Mutating an antibody Fv against a Nitrospirota BamD-like protein

The starting design is a 223-residue antibody Fv with no reliably predicted position on its target, an outer membrane lipoprotein BamD-like domain-containing protein from Nitrospirota. All structures and binding effects here are computed, not measured at the bench.

Target sequence: MLSASQGWQFWNSMGDITSTSDPFKLLNLANEFDRAGVLTYAIELYIKILDQYPDTLEAVAARLAVFLIAKRYENEGNKETAISLVRKVTVIANENC

Starting design: VH: QVQLQESGPGLVKPSETLSLTCTVSGFEVFFYPLHWVRQAPGKGLEWLGVIGVTGITNYNTPFTSRLTISVDTSKNQFSLKLSSVTAADTAVYYCARERNNAFDHWGQGTLVTVSS VL: EIVLTQSPDFQSVTPKEKVTITCRASQSVKNYLHWYQQKPDQSPKLLIKHASTLESGIPSRFSGSGSGTDFTLTINSLEAEDAATYYCQQSKSELLTFGQGTKLEIK

Predicted complex (target, then binder):
Amino acid sequence: MLSASQGWQFWNSMGDITSTSDPFKLLNLANEFDRAGVLTYAIELYIKILDQYPDTLEAVAARLAVFLIAKRYENEGNKETAISLVRKVTVIANENC
Amino acid sequence: QVQLQESGPGLVKPSETLSLTCTVSGFEVFFYPLHWVRQAPGKGLEWLGVIGVTGITNYNTPFTSRLTISVDTSKNQFSLKLSSVTAADTAVYYCARERNNAFDHWGQGTLVTVSS
Amino acid sequence: EIVLTQSPDFQSVTPKEKVTITCRASQSVKNYLHWYQQKPDQSPKLLIKHASTLESGIPSRFSGSGSGTDFTLTINSLEAEDAATYYCQQSKSELLTFGQGTKLEIK
């Protein structure tokens, strides 16, 4: 598992994967960042899936994952970030319909 | 409708900081990755950097020590600061929105001249 | 750094002819290759994304092909308004790069 301080180095070394056209690989990488607690990178990748692959099972999973992250921010008292995440997911869904 | 508009001083003195602002409408900053690209007179396009939907930045290698990209959500703007400029930084500067991995909307561009 | 080399640098063309522009990448970019048109004194405009997908609102005379390292932009029946500089751009690497550009002029 990646530490928060190691997430930036891992992100840079994984540039090939983050640009891939394979939503399954993007989801796996996002899940790894999420599991490691590097939530900014996980969110960045989940939102990428929602924008680029809106009609996939991976997009369904990414949307749920962002909702769960928003819930974690809310539980930690960070309501602004939680609300912002929900709004981003909602806007992206409307633009891709 | 989606629009991006660059603004800032057209003339900057050498060694000073070039500062530009991109005002966006038709979408909110942080909803898409937002880029700065420049074009020296008579030359091609050069990518400068990006700010992502969570505020993560990535800068082109020659600019990592001089470039800062930031967002002001209250004004729906993002900005570029390039420090220690020289004549080589004279260019038209564009802001652009990334969607589906490509730059689908660009500003009209603003010329910045670095001269004494 | 992934270098994109376009060919030709410049081409003078007659209306209604077929025009082909190539972009060669220094290493594989898979299909993460995009094409832009820049008319004089204007901003670039997205034509083609992911090597071959035509952007909404772009005339069907434009097409793209290729994958990996060798890519082609084709204009099947050139119109006068197509006089412009064309750029390829890769997004495979997080360090984004553009080709040097191909200028098309009308004879």

HC and LC mark the binder's heavy and light chains, each numbered sequentially. Every mutant is made from and compared with the working design, the best so far.

1. First comes HC R99S + LC K92T, and predicted binding worsens. Each chain's third CDR loop trades a long, positive side chain for a short hydroxyl-bearing one. Neither version docks convincingly, so contacts cannot explain the drop.

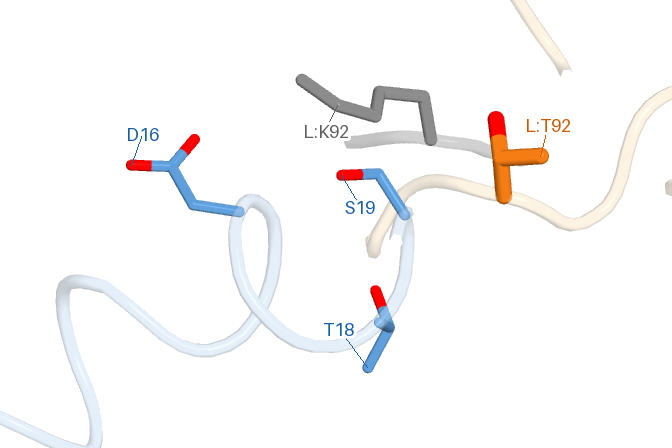
LC K92T near target D16, T18 and S19, with the old side chain gray, the new one orange and target residues blue. These views use one predicted model apiece and draw its polar contacts as dashes; the description keeps to bonds found in a majority of the models.

2. With the starting design as baseline, HC E28S+F30S lowers predicted affinity. CDR-H1 loses a negative charge and an aromatic ring together. The pose stays uncertain, and the two effects cannot be separated.

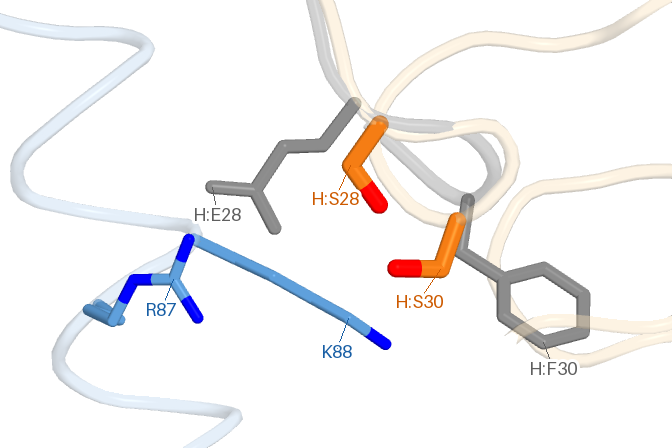
HC E28S+F30S with target R87 and K88.

3. For HC F31D, the affinity prediction is down. A short acid replaces a hydrophobic ring in CDR-H1, with no dependable pose before or after to show why that matters.

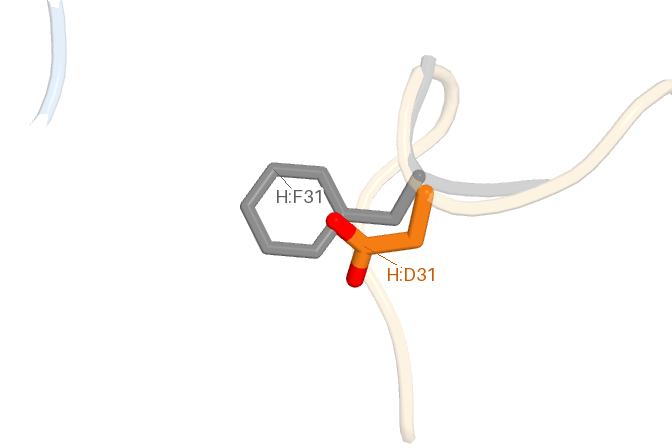
HC F31D, with the old binder laid onto the new pose and no target residue close enough to draw.

4. Consider HC F31Y: it hurts modelled binding. Tyrosine keeps the ring and adds only a hydroxyl, but the Fv still fails to settle and the cause is unclear. The start remains the working design.

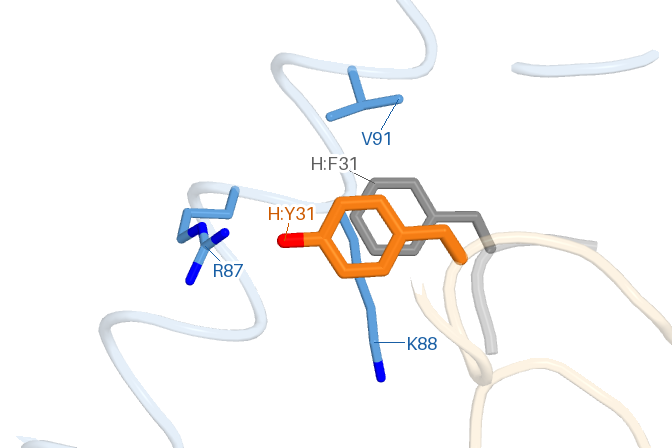
HC F31Y with target R87, K88 and V91.

5. The effect of HC N100R on predicted target engagement is a large improvement. A well-defined pose appears, with CDR-H3 against the target. HC R100 rests on target D51, hydrogen-bonds to it through its own backbone, and also bonds to the backbone of D51 and to target N96. Arginine's reach and multiple donors probably let it tie these sites together, while its charge suits the nearby acid. This mutant becomes the working design.

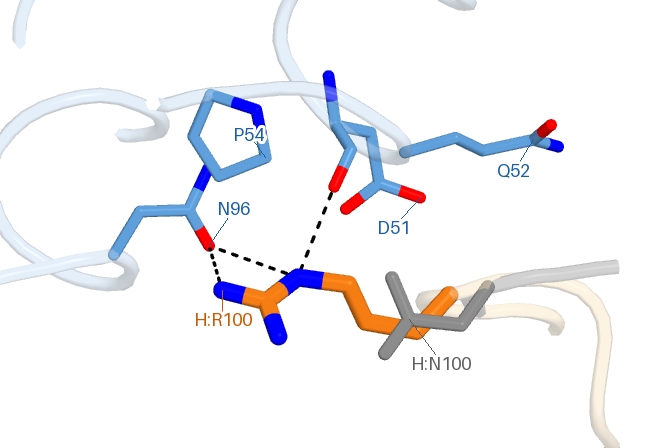
HC N100R with target D51, Q52, P54 and N96.

6. Were the binder to take on HC F30Y+G52L, the expected result would be weaker binding. HC F30 grazes target K88, whereas the tyrosine finds no lasting partner. In CDR-H2, HC G52 lightly touches target E44, but the leucine lies against target I83 and V86 in a different pose. Its bulk may not fit the earlier arrangement, though neither mutation is tested alone.

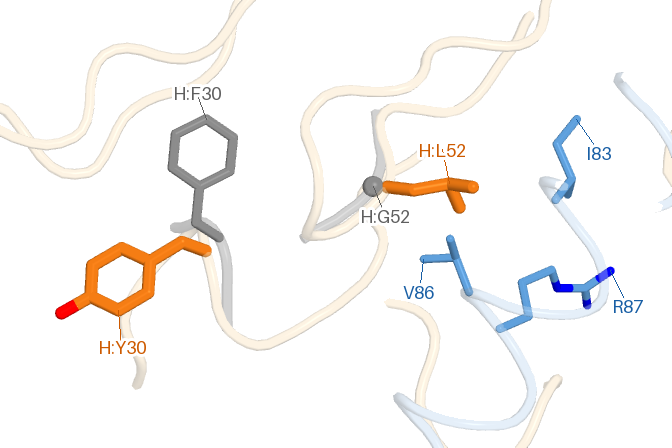
HC F30Y+G52L with target I83, V86 and R87, the old binder laid onto the new pose.

7. Next is HC E28D, and predicted binding worsens. The salt bridge to target R87 fades to a glancing contact. HC F30 gains packing against target S84 and K88, while HC V53 and I56 lose theirs against target E44. Since the charge is unchanged, glutamate's extra methylene seems necessary to reach the arginine.

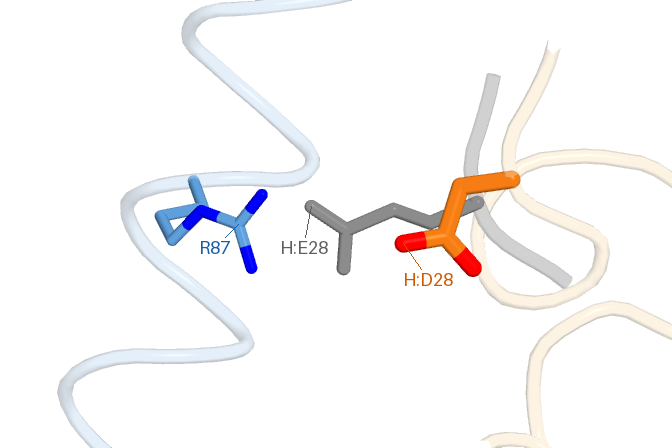
HC E28D with target R87.

8. Against the working design, HC E28M sharply lowers predicted affinity. Methionine has length but no charge to pair with target R87, and the whole pose becomes uncertain. Taken with the aspartate mutant, this suggests that the position needs both reach and a carboxylate.

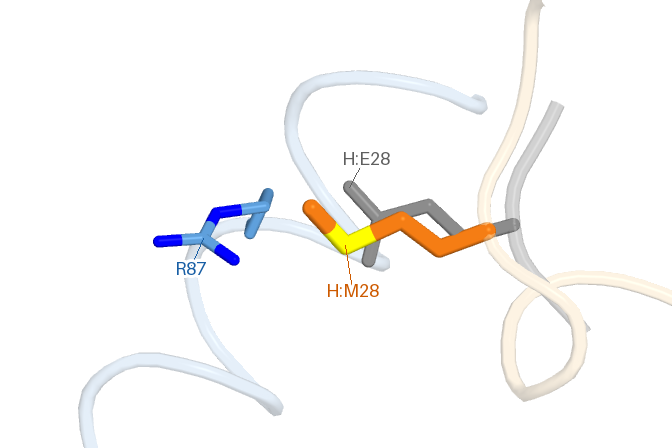
HC E28M with target R87.

9. For HC N101T + LC K92L, computed affinity is far down. HC N101 packs against target Q52, while threonine only skims target K48 and Q52. LC K92 makes a backbone hydrogen bond to target S19, while leucine merely brushes target G15, D16 and T20. Leucine has the same backbone groups, so the loop may have shifted. Either loss could account for the drop.

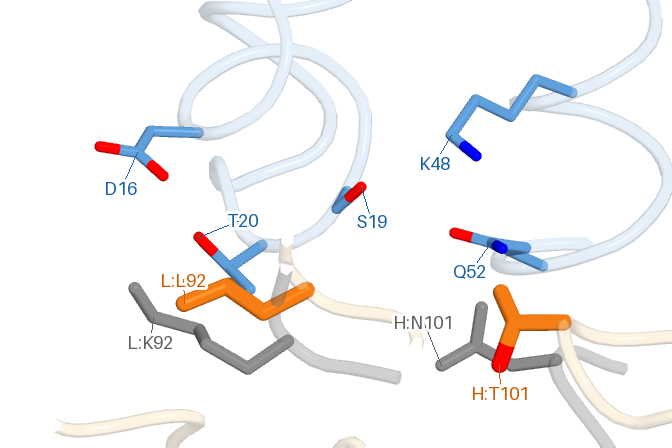
HC N101T + LC K92L with target D16, S19, T20, K48 and Q52.

10. Take HC I56T, which hurts predicted binding. This CDR-H2 isoleucine lies against target W11, T40, Y41 and E44. Threonine keeps the last two and adds a hydrogen bond to target E44. Elsewhere, HC R100 loses its bond to the backbone of target D51, and LC E94 its packing against target G15. The new polar bond apparently cannot replace hydrophobic coverage of this partly aromatic patch.

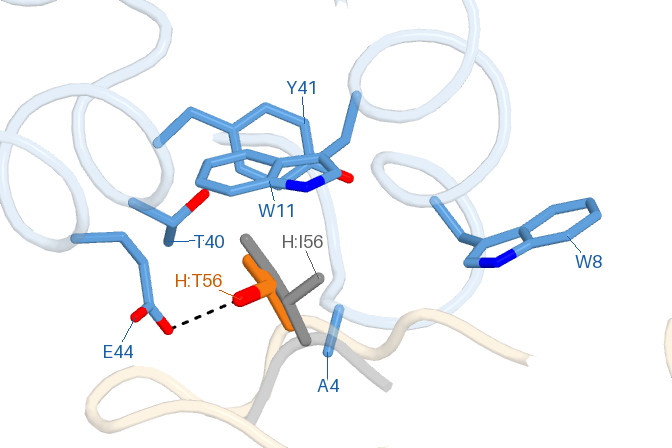
HC I56T with target A4, W8, W11, T40, Y41 and E44.

11. The effect of HC R97H+R99Y on modelled engagement is a large reduction. The pose is no longer reliable. In the working design, HC R99 holds target E95 by a salt bridge, packing and a bond to its backbone, and also hydrogen-bonds to target N96. Losing that network is the likelier cause, although HC R97, which has no stable target contact, could be supporting CDR-H3.

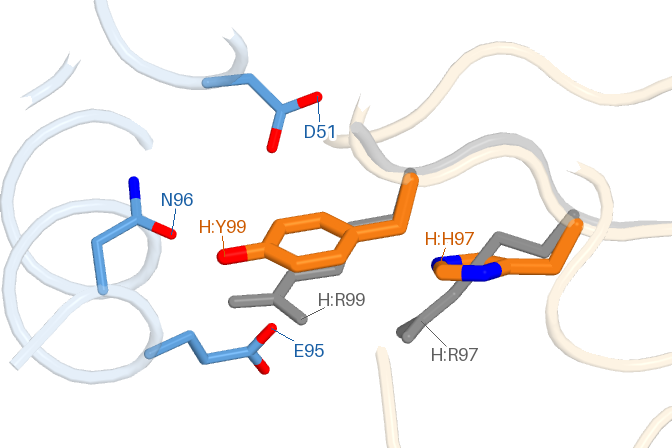
HC R97H+R99Y laid onto the earlier design's pose, with target D51, E95 and N96.

12. Were the binder to adopt HC F30G, the prediction would be better binding. A ring that only grazes target K88 gives way to a backbone hydrogen bond with that residue. Glycine's small size and flexibility probably let the main chain approach the lysine. HC F30G joins HC N100R in the working design.

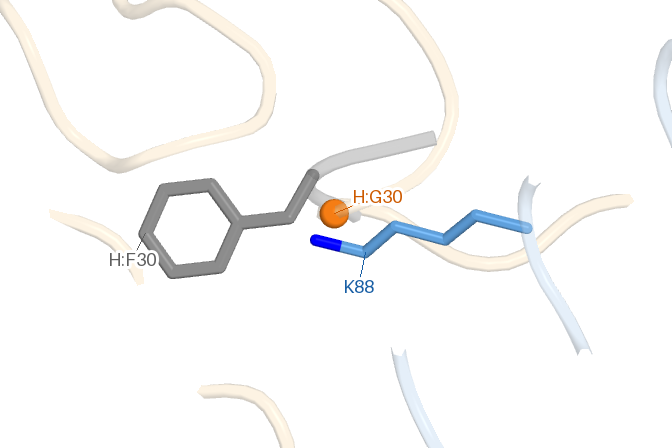
HC F30G with target K88.

13. The mutation here is HC F31E, and predicted binding worsens greatly. Phenylalanine covers target R87, K88 and V91, but glutamate keeps only V91. HC G30 and V53 also lose their backbone bonds to target K88. New contacts from HC N101 to target T20 and from LC K30 to target S21 do not compensate. Despite its positive charges, this patch seems to prefer packing along its side chains' nonpolar stretches to another acid.

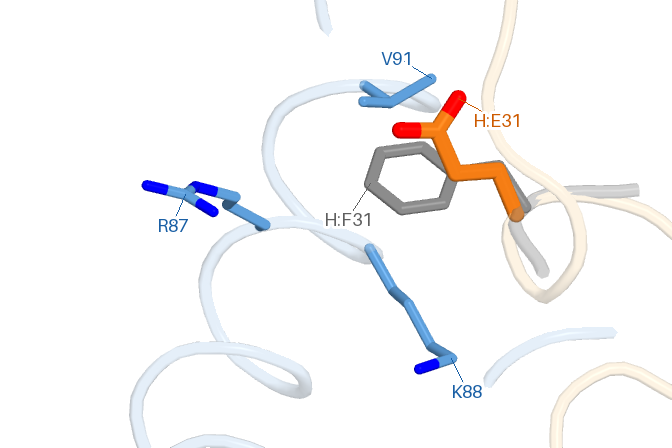
HC F31E with target R87, K88 and V91.

14. With the working design as baseline, HC N101G greatly lowers computed affinity. Packing against target Q52 dwindles, and HC R99 loses its hydrogen bond to target N96, although HC R100 gains packing against target D51. Asparagine may both fill this space and steady CDR-H3, which also fits the earlier mutant carrying threonine here.

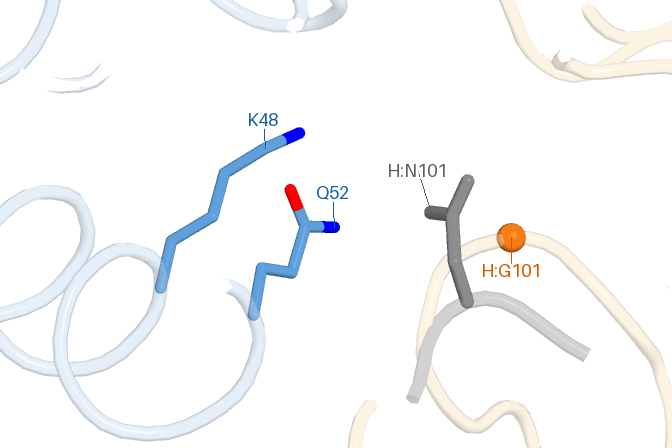
HC N101G with target K48 and Q52.

15. For HC F31H + LC S91T, the affinity prediction is up. Histidine sits against target R87, K88 and V91 just as phenylalanine does, and LC position 91 has no persistent target contact either way. The contacts do not explain the gain or assign it to one mutation. Both are carried forward.

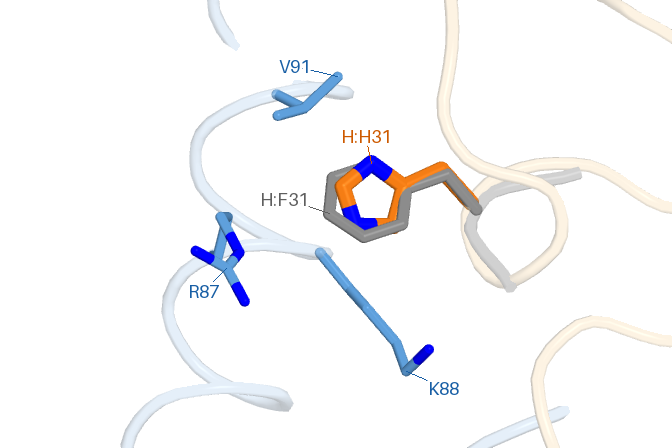
HC F31H with target R87, K88 and V91.

16. Consider HC H31V + LC Y32R: it helps predicted binding. Valine keeps target K88 and V91 and exchanges R87 for I92, a plausible match for a compact hydrophobic side chain. In CDR-L1, arginine gives up tyrosine's contacts with target S21, retains a hydrogen bond to target Y53 and adds one to target Q52. Either change may be responsible, and both enter the working design.

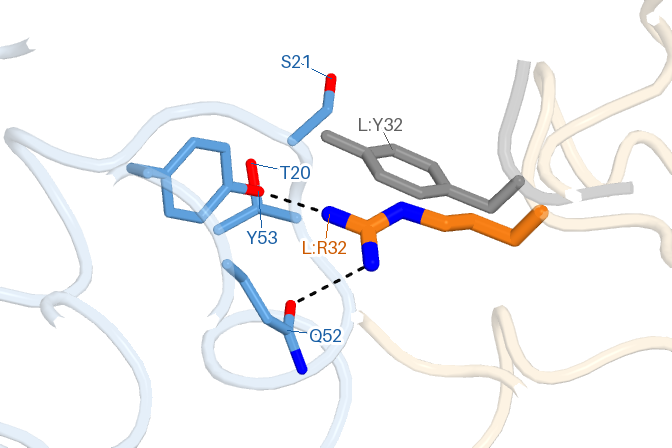
LC Y32R with target T20, S21, Q52 and Y53.

17. With LC E94S, modelled engagement is comparable to that of the working design. A hydrogen bond to target T18 gives way to faint contacts with target W11, N12, G15, D16 and S19. That bond appears dispensable, but serine brings no clear gain, so LC E94 stays.

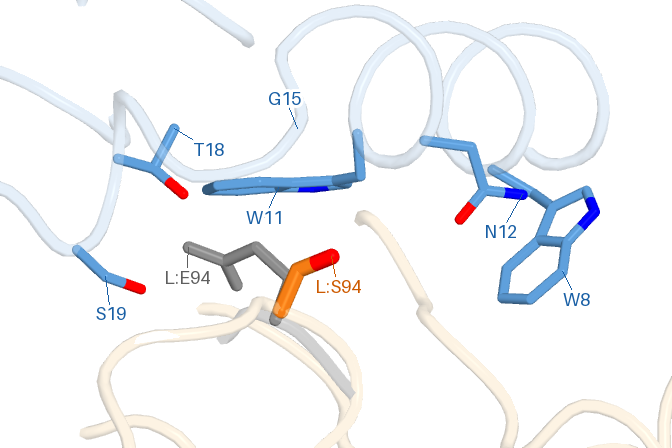
LC E94S with target W8, W11, N12, G15, T18 and S19.

The best design overall is mutant 16, which differs from the start by HC F30G+F31V+N100R and LC Y32R+S91T. It is predicted to bind far better than the start, with a confidently modelled interface.

Final design: VH: QVQLQESGPGLVKPSETLSLTCTVSGFEVGVYPLHWVRQAPGKGLEWLGVIGVTGITNYNTPFTSRLTISVDTSKNQFSLKLSSVTAADTAVYYCARERRNAFDHWGQGTLVTVSS VL: EIVLTQSPDFQSVTPKEKVTITCRASQSVKNRLHWYQQKPDQSPKLLIKHASTLESGIPSRFSGSGSGTDFTLTINSLEAEDAATYYCQQTKSELLTFGQGTKLEIK

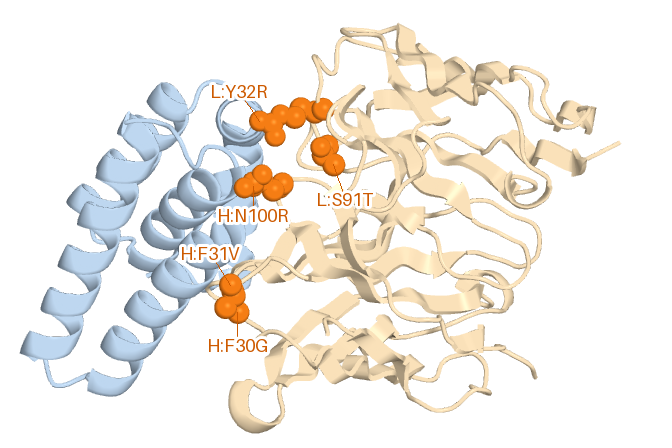
The whole final complex, with the target pale blue, the binder pale orange and side chains that differ from the start as orange spheres.

Against this target, the predictions favor long, charged side chains at three anchors: arginine at HC 100 for target D51 and N96, arginine at HC 99 for target E95 and N96, and glutamate at HC 28 for target R87. Around them, they favor asparagine at HC 101, glycine at HC 30 for a backbone bond to target K88, and an uncharged packing residue such as valine at HC 31.

In CDR-H2, the preferred model has HC V53 and T54 hydrogen-bonding to target E44, with hydrophobic HC I56 against target T40 and Y41. The light chain adds hydrogen bonds from LC R32 to target Q52 and Y53 and from the LC K92 backbone to target S19, though neither position is tested alone. LC 94 tolerates serine.

The predictions disfavor shortening or neutralizing HC E28, placing an acid at HC 31, swapping HC I56 for a smaller polar residue and removing the side chain of HC N101. On the weaker evidence of paired mutations, they also disfavor bulk at HC 52 and replacing HC R99.